Nanobody design against 6,7-dimethyl-8-ribityllumazine synthase

The site on 6,7-dimethyl-8-ribityllumazine synthase posed a problem of mixed chemistry. A helix carrying a tyrosine and several glutamates and lysines lay beside strands rich in valine and isoleucine. A binder had to cover the nonpolar surface while leaving the nearby charges either paired or in water.

Target sequence: MAEKLGMVVSLFNYEITGEMSKRAIERAKEIGAKIVKIVEVPGSFEIPFAAKELLEIKEIEGVVTIGTIIKGGTDHDNVVAHSVARKLLDLSCEYNKPVSLGISGPNITWQQSEKRIEEYAIRAVDSVVKMLRKR

Starting nanobody, 119 residues: QVQLVESGGGLVQAGGSLRLSCAASGSISGVFFEGWYRQAPGKQRELVATISRTGVIEYADSVKGRFTISRDNAKNTVYLQMNSLKPEDTAVYYCRHFVIYPGDYADYWGQGTQVTVSS

Residues were numbered sequentially along each chain, without an antibody numbering scheme. All structures and changes in binding described here came from computation, and none was checked by experiment.

In the starting model, the nanobody's CDR1 and CDR2 loops gathered around target Tyr14 and Glu15, with binder Thr50 hydrogen bonding to both. CDR3 ran along the helix and formed salt bridges with target Glu19, Lys22 and Lys29. Each step applied mutations chosen by a script to the best design so far and was compared with that design.

Step 1 changed glutamate 58 to aspartate in the binder's CDR2, where the glutamate had rested against target Tyr14. The predicted effect was positive, and the mutation was kept. Asp58 made a backbone hydrogen bond with target Tyr14 and lay against target Glu15, although this put two negative charges close together. The shorter side chain may have fitted this edge of the site well enough to offset the repulsion.

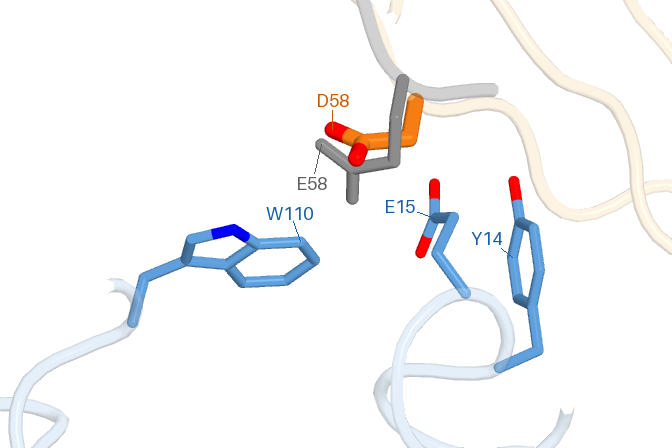
Glutamate 58 to aspartate, with the old side chain in gray, the new one in orange, and target Tyr14, Glu15 and Trp110 in blue. Here and below, any dashes link polar atoms that lie close in one sampled model; a bond that most other predictions lack is treated as absent in the text.

Step 2 mutated tyrosine 105 to arginine in CDR3. The tyrosine had lain across target Lys22, Ile25 and Glu26 and hydrogen bonded to Glu26. The calculation strongly disfavored the mutation, which was dropped. No reliable bound arrangement emerged. Arginine could in principle have paired with the glutamate, but it probably could not replace the ring's broad contact, and it would have brought positive charge near the lysine.

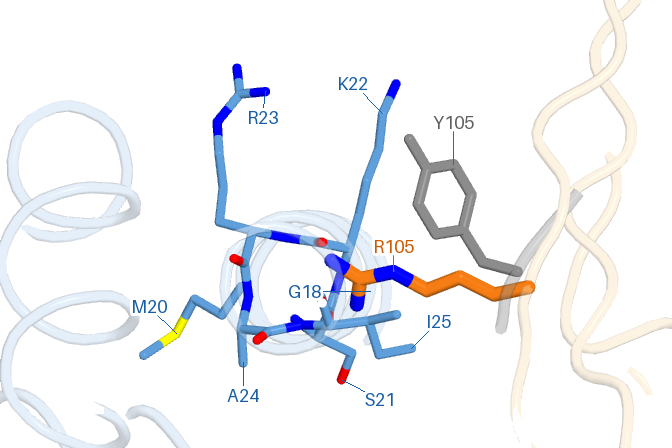
Tyrosine 105 to arginine, overlaid on the earlier pose near target Ser21, Lys22, Arg23 and Ile25.

Step 3 combined serine 52 to tyrosine with arginine 53 to lysine in CDR2. The serine had touched target Tyr14, and the arginine had formed a salt bridge with target Glu40. The pair was predicted to diminish binding greatly and was discarded. The variant could not be placed on the target with confidence. Crowding by the new ring or poorer pairing by lysine could have been responsible, but the two were not separated.

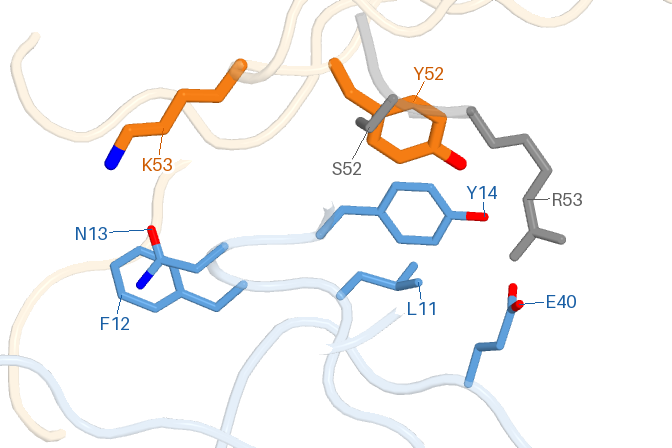
Serine 52 to tyrosine and arginine 53 to lysine, near target Leu11, Tyr14 and Glu40.

In step 4, the mutation was arginine 96 to histidine, at the base of CDR3. The arginine had paired with target Glu19 while sitting near the like charge of target Lys22. The predicted effect was strongly negative, so arginine stayed. The model gave no dependable pose. Histidine, being shorter and mostly neutral, presumably gave up a salt bridge worth more than any relief from repulsion.

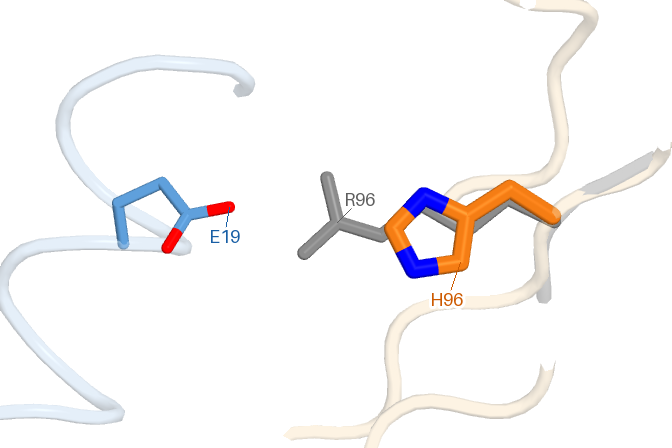
Arginine 96 to histidine, overlaid on the earlier pose beside target Glu19.

Step 5 changed serine 52 to phenylalanine and aspartate 58 to lysine. Both binder residues had contacted target Tyr14, and the aspartate had also touched target Glu15. This combination was heavily disfavored by the calculation and was set aside. Phe52 reached target Leu11 as well as Tyr14, and Lys58 hydrogen bonded to target Asn13 and leaned on Tyr14. However, the nanobody shifted, and its Thr50 lost the hydrogen bond to target Glu15. The new contacts apparently came at the expense of the overall fit.

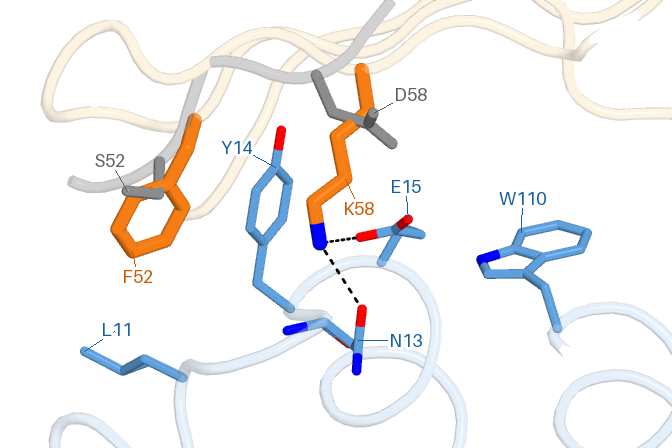
Serine 52 to phenylalanine and aspartate 58 to lysine, with target Leu11, Asn13, Tyr14 and Glu15.

Step 6 paired serine 52 to leucine with arginine 53 to histidine, replacing the binder's small contact with target Tyr14 and its salt bridge to target Glu40. Together the mutations were predicted to boost binding, and both joined Asp58 in the best design so far. Leu52 spanned target Leu11 and Tyr14, while His53 held Glu40 through a hydrogen bond. Elsewhere, binder Pro102 gained contact with target Val36, and binder Phe32 lost contact with target Val9. Better coverage of the nonpolar patch was a plausible reason, though this step alone could not divide the credit.

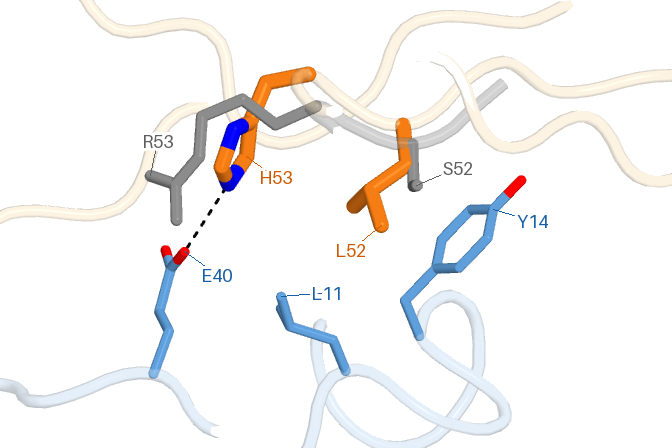
Serine 52 to leucine and arginine 53 to histidine, with target Leu11, Tyr14 and Glu40.

Step 7 made two CDR3 mutations, isoleucine 100 to serine and aspartate 107 to glutamate. In the best design so far, the isoleucine touched target Ile25 and the aspartate formed a salt bridge with target Lys22. A large negative effect was predicted, and neither was kept. The bound position became uncertain. Serine may have removed useful nonpolar surface, or the longer acid may have been poorly placed to meet the lysine.

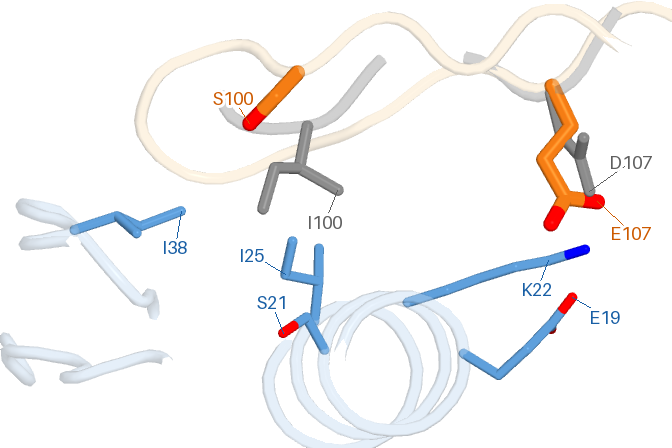
Isoleucine 100 to serine and aspartate 107 to glutamate, overlaid on the earlier pose near target Lys22, Ile25 and Ile38.

Step 8 changed phenylalanine 32 to leucine in CDR1 and threonine 54 to serine in CDR2. The phenylalanine had nestled among target Leu11, Tyr14, Gly18 and Glu40, whereas the threonine had only grazed Leu11. The calculation strongly disfavored the pair, and it was dropped. There was no trustworthy pose to inspect. Loss of the well-surrounded ring seemed the likelier cause, but it was not tested alone.

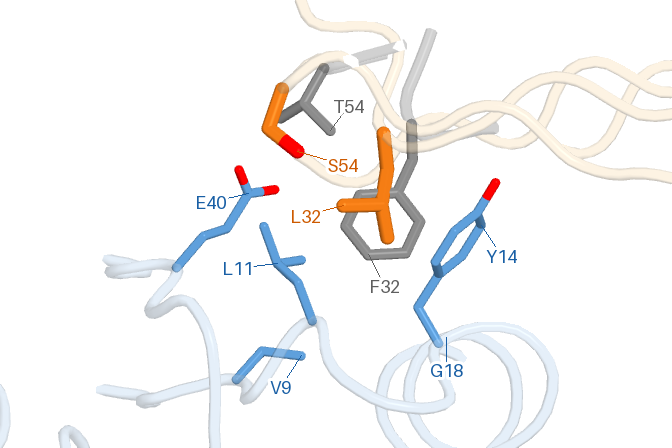
Phenylalanine 32 to leucine and threonine 54 to serine, with target Val9, Leu11, Tyr14, Gly18 and Glu40.

Step 9 introduced isoleucine 100 to leucine and tyrosine 101 to phenylalanine in CDR3. The isoleucine had rested on target Ile25, and the tyrosine had brushed target Ile25 and Ile38. The predicted effect was about neutral, and the best design so far stood. Leu100 contacted target Ser21 and Ile38 instead, while Phe101 remained as peripheral as the tyrosine. One nonpolar contact seemed to have been traded for a comparable one, and the hydroxyl at 101 appeared to matter little.

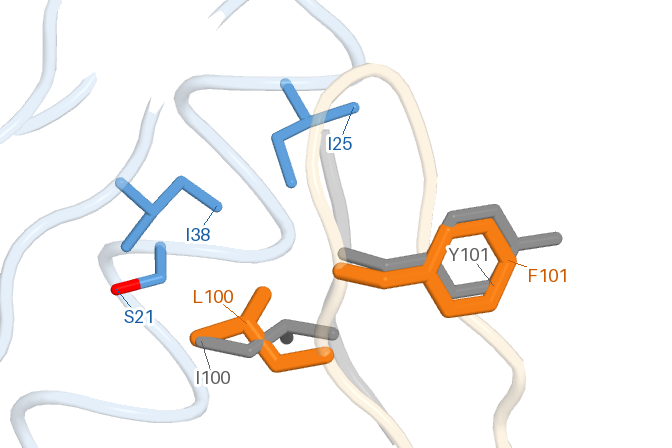
Isoleucine 100 to leucine and tyrosine 101 to phenylalanine, with target Ser21, Ile25 and Ile38.

Step 10 combined leucine 52 to isoleucine with tyrosine 101 to methionine. The binder's leucine had bridged target Leu11 and Tyr14, and its tyrosine had made only glancing contact with target Ile25 and Ile38. The mutations were predicted to diminish binding sharply and were discarded. Ile52 kept Tyr14 but lost Leu11, and Met101 stayed at the margin. Binder Phe33 and Thr50 no longer packed against target Glu15, although binder Phe32 regained target Val9. Most of these changes lay around CDR1 and CDR2, suggesting position 52 as the source.

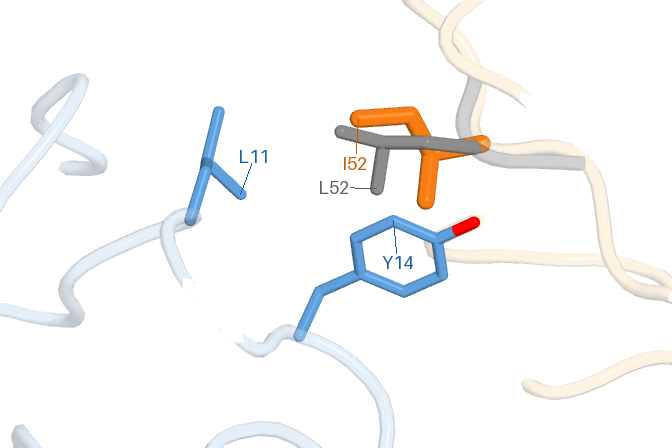
Leucine 52 to isoleucine, with target Leu11 and Tyr14.

In step 11, leucine 52 to threonine came with alanine 106 to glutamate. The leucine had covered target Leu11 and Tyr14, while the CDR3 alanine had no lasting contact with the target. The predicted effect was strongly negative, and the pair was not retained. Thr52 still touched both target residues, and Glu106 found no steady partner. Binder Tyr37 gained a hydrogen bond to target Glu15, and binder His53 packed against target Glu40. However, binder Thr50 lost its hydrogen bonds to target Tyr14, and binder Phe32 left target Gly18. The smaller, more polar residue may have unsettled this cluster, though the added charge could also have contributed.

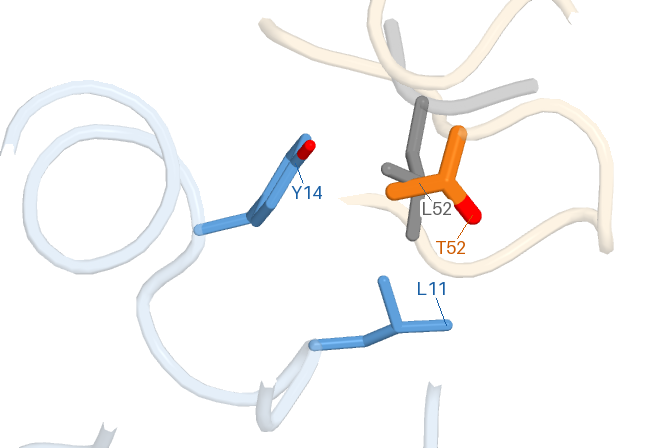
Leucine 52 to threonine, with target Leu11 and Tyr14.

Step 12 mutated phenylalanine 33 to methionine in CDR1, where the ring had lain against target Tyr14 and Glu15. Methionine was strongly disfavored by the calculation and was dropped. It kept only Tyr14, and the neighboring binder Phe32 came away from target Leu11, Tyr14 and Gly18. New contacts from binder Val31 and Tyr37 did not compensate. The ring at 33 probably helped to position its neighbor as well as touching the target itself.

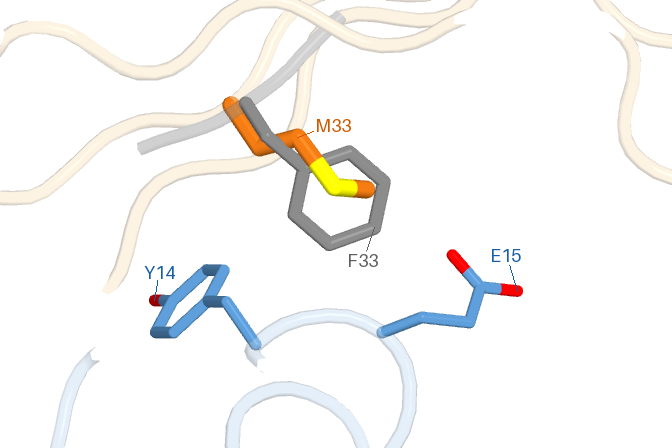
Phenylalanine 33 to methionine, with target Tyr14 and Glu15.

Step 13 joined phenylalanine 32 to proline with tyrosine 105 to arginine. The first binder ring had contacted target Leu11, Tyr14, Gly18 and Glu40, and the second target Lys22, Ile25 and Glu26. Binding was predicted to diminish greatly, and both rings stayed. No convincing pose was found. Arginine at 105 had already been very costly alone in step 2, so the result said little about the proline.

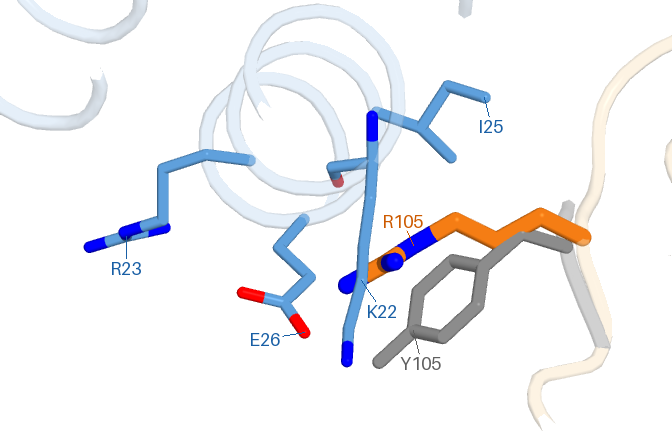
Tyrosine 105 to arginine, overlaid on the earlier pose near target Lys22, Arg23, Ile25 and Glu26.

Step 14 changed phenylalanine 33 to tryptophan, enlarging the binder ring that touched target Tyr14 and Glu15. The predicted effect was negative, though less so than for methionine, and phenylalanine was retained. Trp33 touched the same target residues, so the contacts did not explain the loss. An aromatic ring may have preserved the general arrangement while the extra bulk fitted less well.

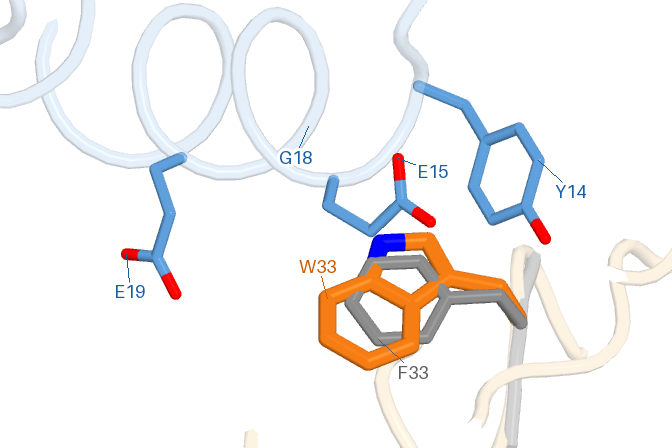
Phenylalanine 33 to tryptophan, with target Tyr14, Glu15, Gly18 and Glu19.

Step 15 altered both CDR1 rings, phenylalanine 32 to tryptophan and phenylalanine 33 to leucine. Both had touched target Tyr14, the first also meeting target Leu11, Gly18 and Glu40 and the second Glu15. The calculation disfavored this variant by a wide margin, and it was set aside. Trp32 kept the old contacts and added target Val9, and binder Asp58 made a backbone hydrogen bond with Tyr14. Neither Leu33 nor binder Thr50 packed against Glu15. This was consistent with a need for a ring at 33, although tryptophan at 32 might have carried its own cost.

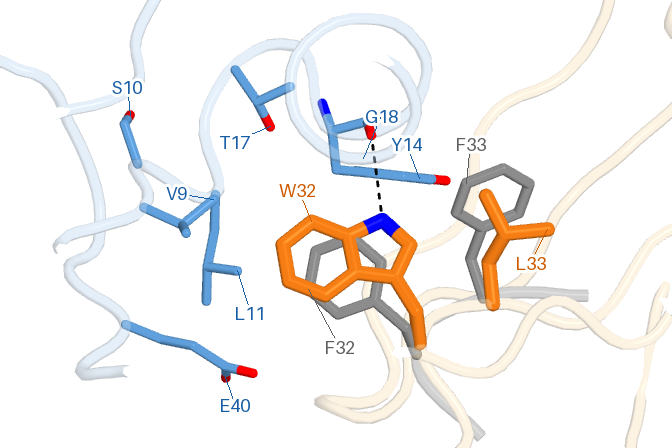
Phenylalanine 32 to tryptophan and phenylalanine 33 to leucine, with target Val9, Leu11, Tyr14, Gly18 and Glu40.

Step 16 tested leucine 52 to isoleucine alone, at the binder position spanning target Leu11 and Tyr14. It was predicted to diminish binding greatly, so leucine remained. As in step 10, Ile52 lost Leu11, and binder Thr50 stopped packing against target Glu15. This mutation was therefore enough to cause a large predicted loss without methionine at 101. Because the two side chains are isomers, shape was the likely cause, with isoleucine branching closer to the backbone.

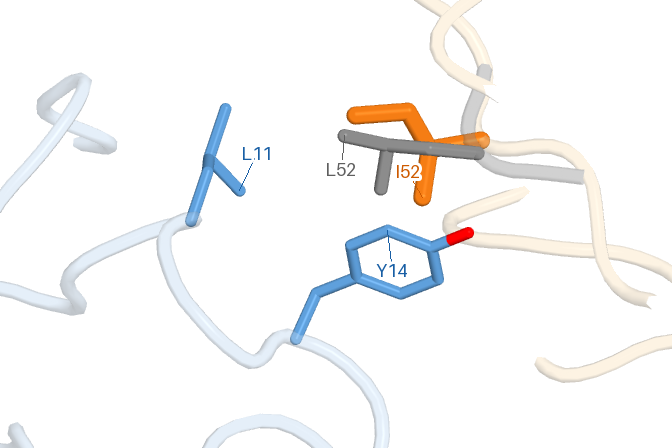
Leucine 52 to isoleucine, beside target Leu11 and Tyr14.

Step 17 changed leucine 52 to proline and isoleucine 57 to leucine in CDR2. Leu52 had rested on target Leu11 and Tyr14, while Ile57 had only skimmed Tyr14. A strongly negative effect was predicted, and the pair was discarded. Pro52 touched Tyr14 alone, and Leu57 remained marginal. Binder Thr50 lost its packing with target Glu15, while binder Phe32 gained target Val9. Proline's short reach and constrained backbone offered the likelier explanation.

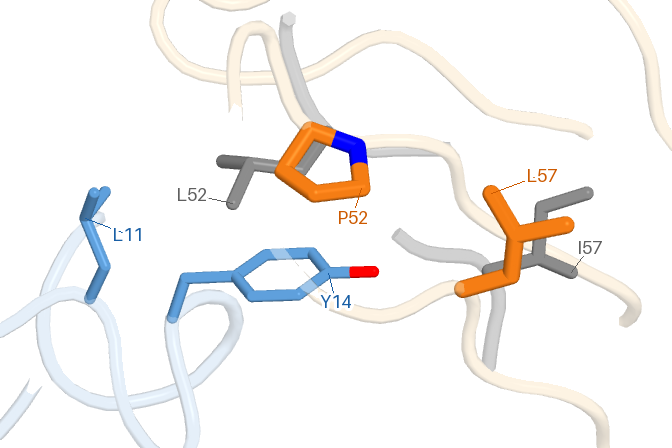
Leucine 52 to proline and isoleucine 57 to leucine, with target Leu11 and Tyr14.

Step 18 made the mutation leucine 52 to proline by itself, again replacing the binder side chain that lay on target Leu11 and Tyr14. It was strongly disfavored by the calculation and was not kept. Pro52 retained only Tyr14, and binder His53 lost its hydrogen bond to target Glu40, although binder Phe32 again reached target Val9. Proline thus needed no change at 57 to lower predicted binding, probably because it left Leu11 less covered and altered the loop.

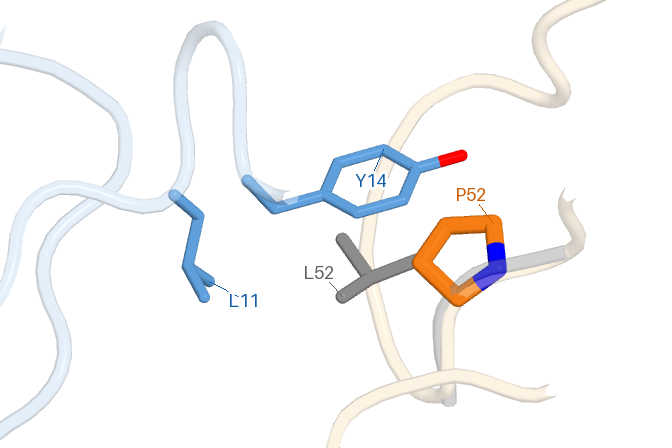
Leucine 52 to proline, with target Leu11 and Tyr14.

The best design overall was the one from step 6, carrying serine 52 to leucine, arginine 53 to histidine and glutamate 58 to aspartate. These three CDR2 mutations together were predicted to boost binding greatly over the start, and the interface was modelled with confidence.

Final sequence: QVQLVESGGGLVQAGGSLRLSCAASGSISGVFFEGWYRQAPGKQRELVATILHTGVIDYADSVKGRFTISRDNAKNTVYLQMNSLKPEDTAVYYCRHFVIYPGDYADYWGQGTQVTVSS

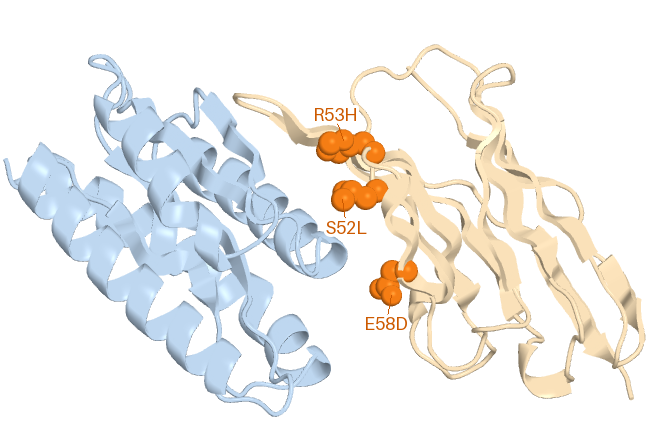
The whole final complex, with the target in pale blue, the binder in pale orange and the side chains that differ from the start as orange spheres.

The predictions favored a binder that enclosed target Tyr14 and covered the adjacent Leu11 with closely fitting side chains. Leucine served best at binder position 52, and phenylalanine at 33. Phe32 appeared central as well, though it was never mutated alone. Around this core, binder Thr50 and Val56 hydrogen bonded with target Tyr14, and binder His53 with target Glu40, where a salt bridge was not required when Leu52 was present. Aspartate was preferred to glutamate at binder position 58, although its backbone hydrogen bond did not persist in the final model.

Along the helix, the predictions favored keeping binder Arg96 opposite target Glu19 and the ring of binder Tyr105 across target Lys22, Ile25 and Glu26. The best model also paired binder Asp104 and Asp107 with target Lys29 and Lys22, respectively, and laid binder Phe98 over target Gly18 and Lys22. Binder positions 100 and 101 tolerated a conservative nonpolar exchange. The clearest things to avoid in the binder were isoleucine or proline at 52, methionine or tryptophan at 33, histidine at 96 and arginine at 105. Aromatic rings or threonine at 52 were also disfavored, but were seen only alongside other mutations. New contacts did not improve predicted binding when they came with a loss of Thr50's contacts with target Tyr14 or Glu15.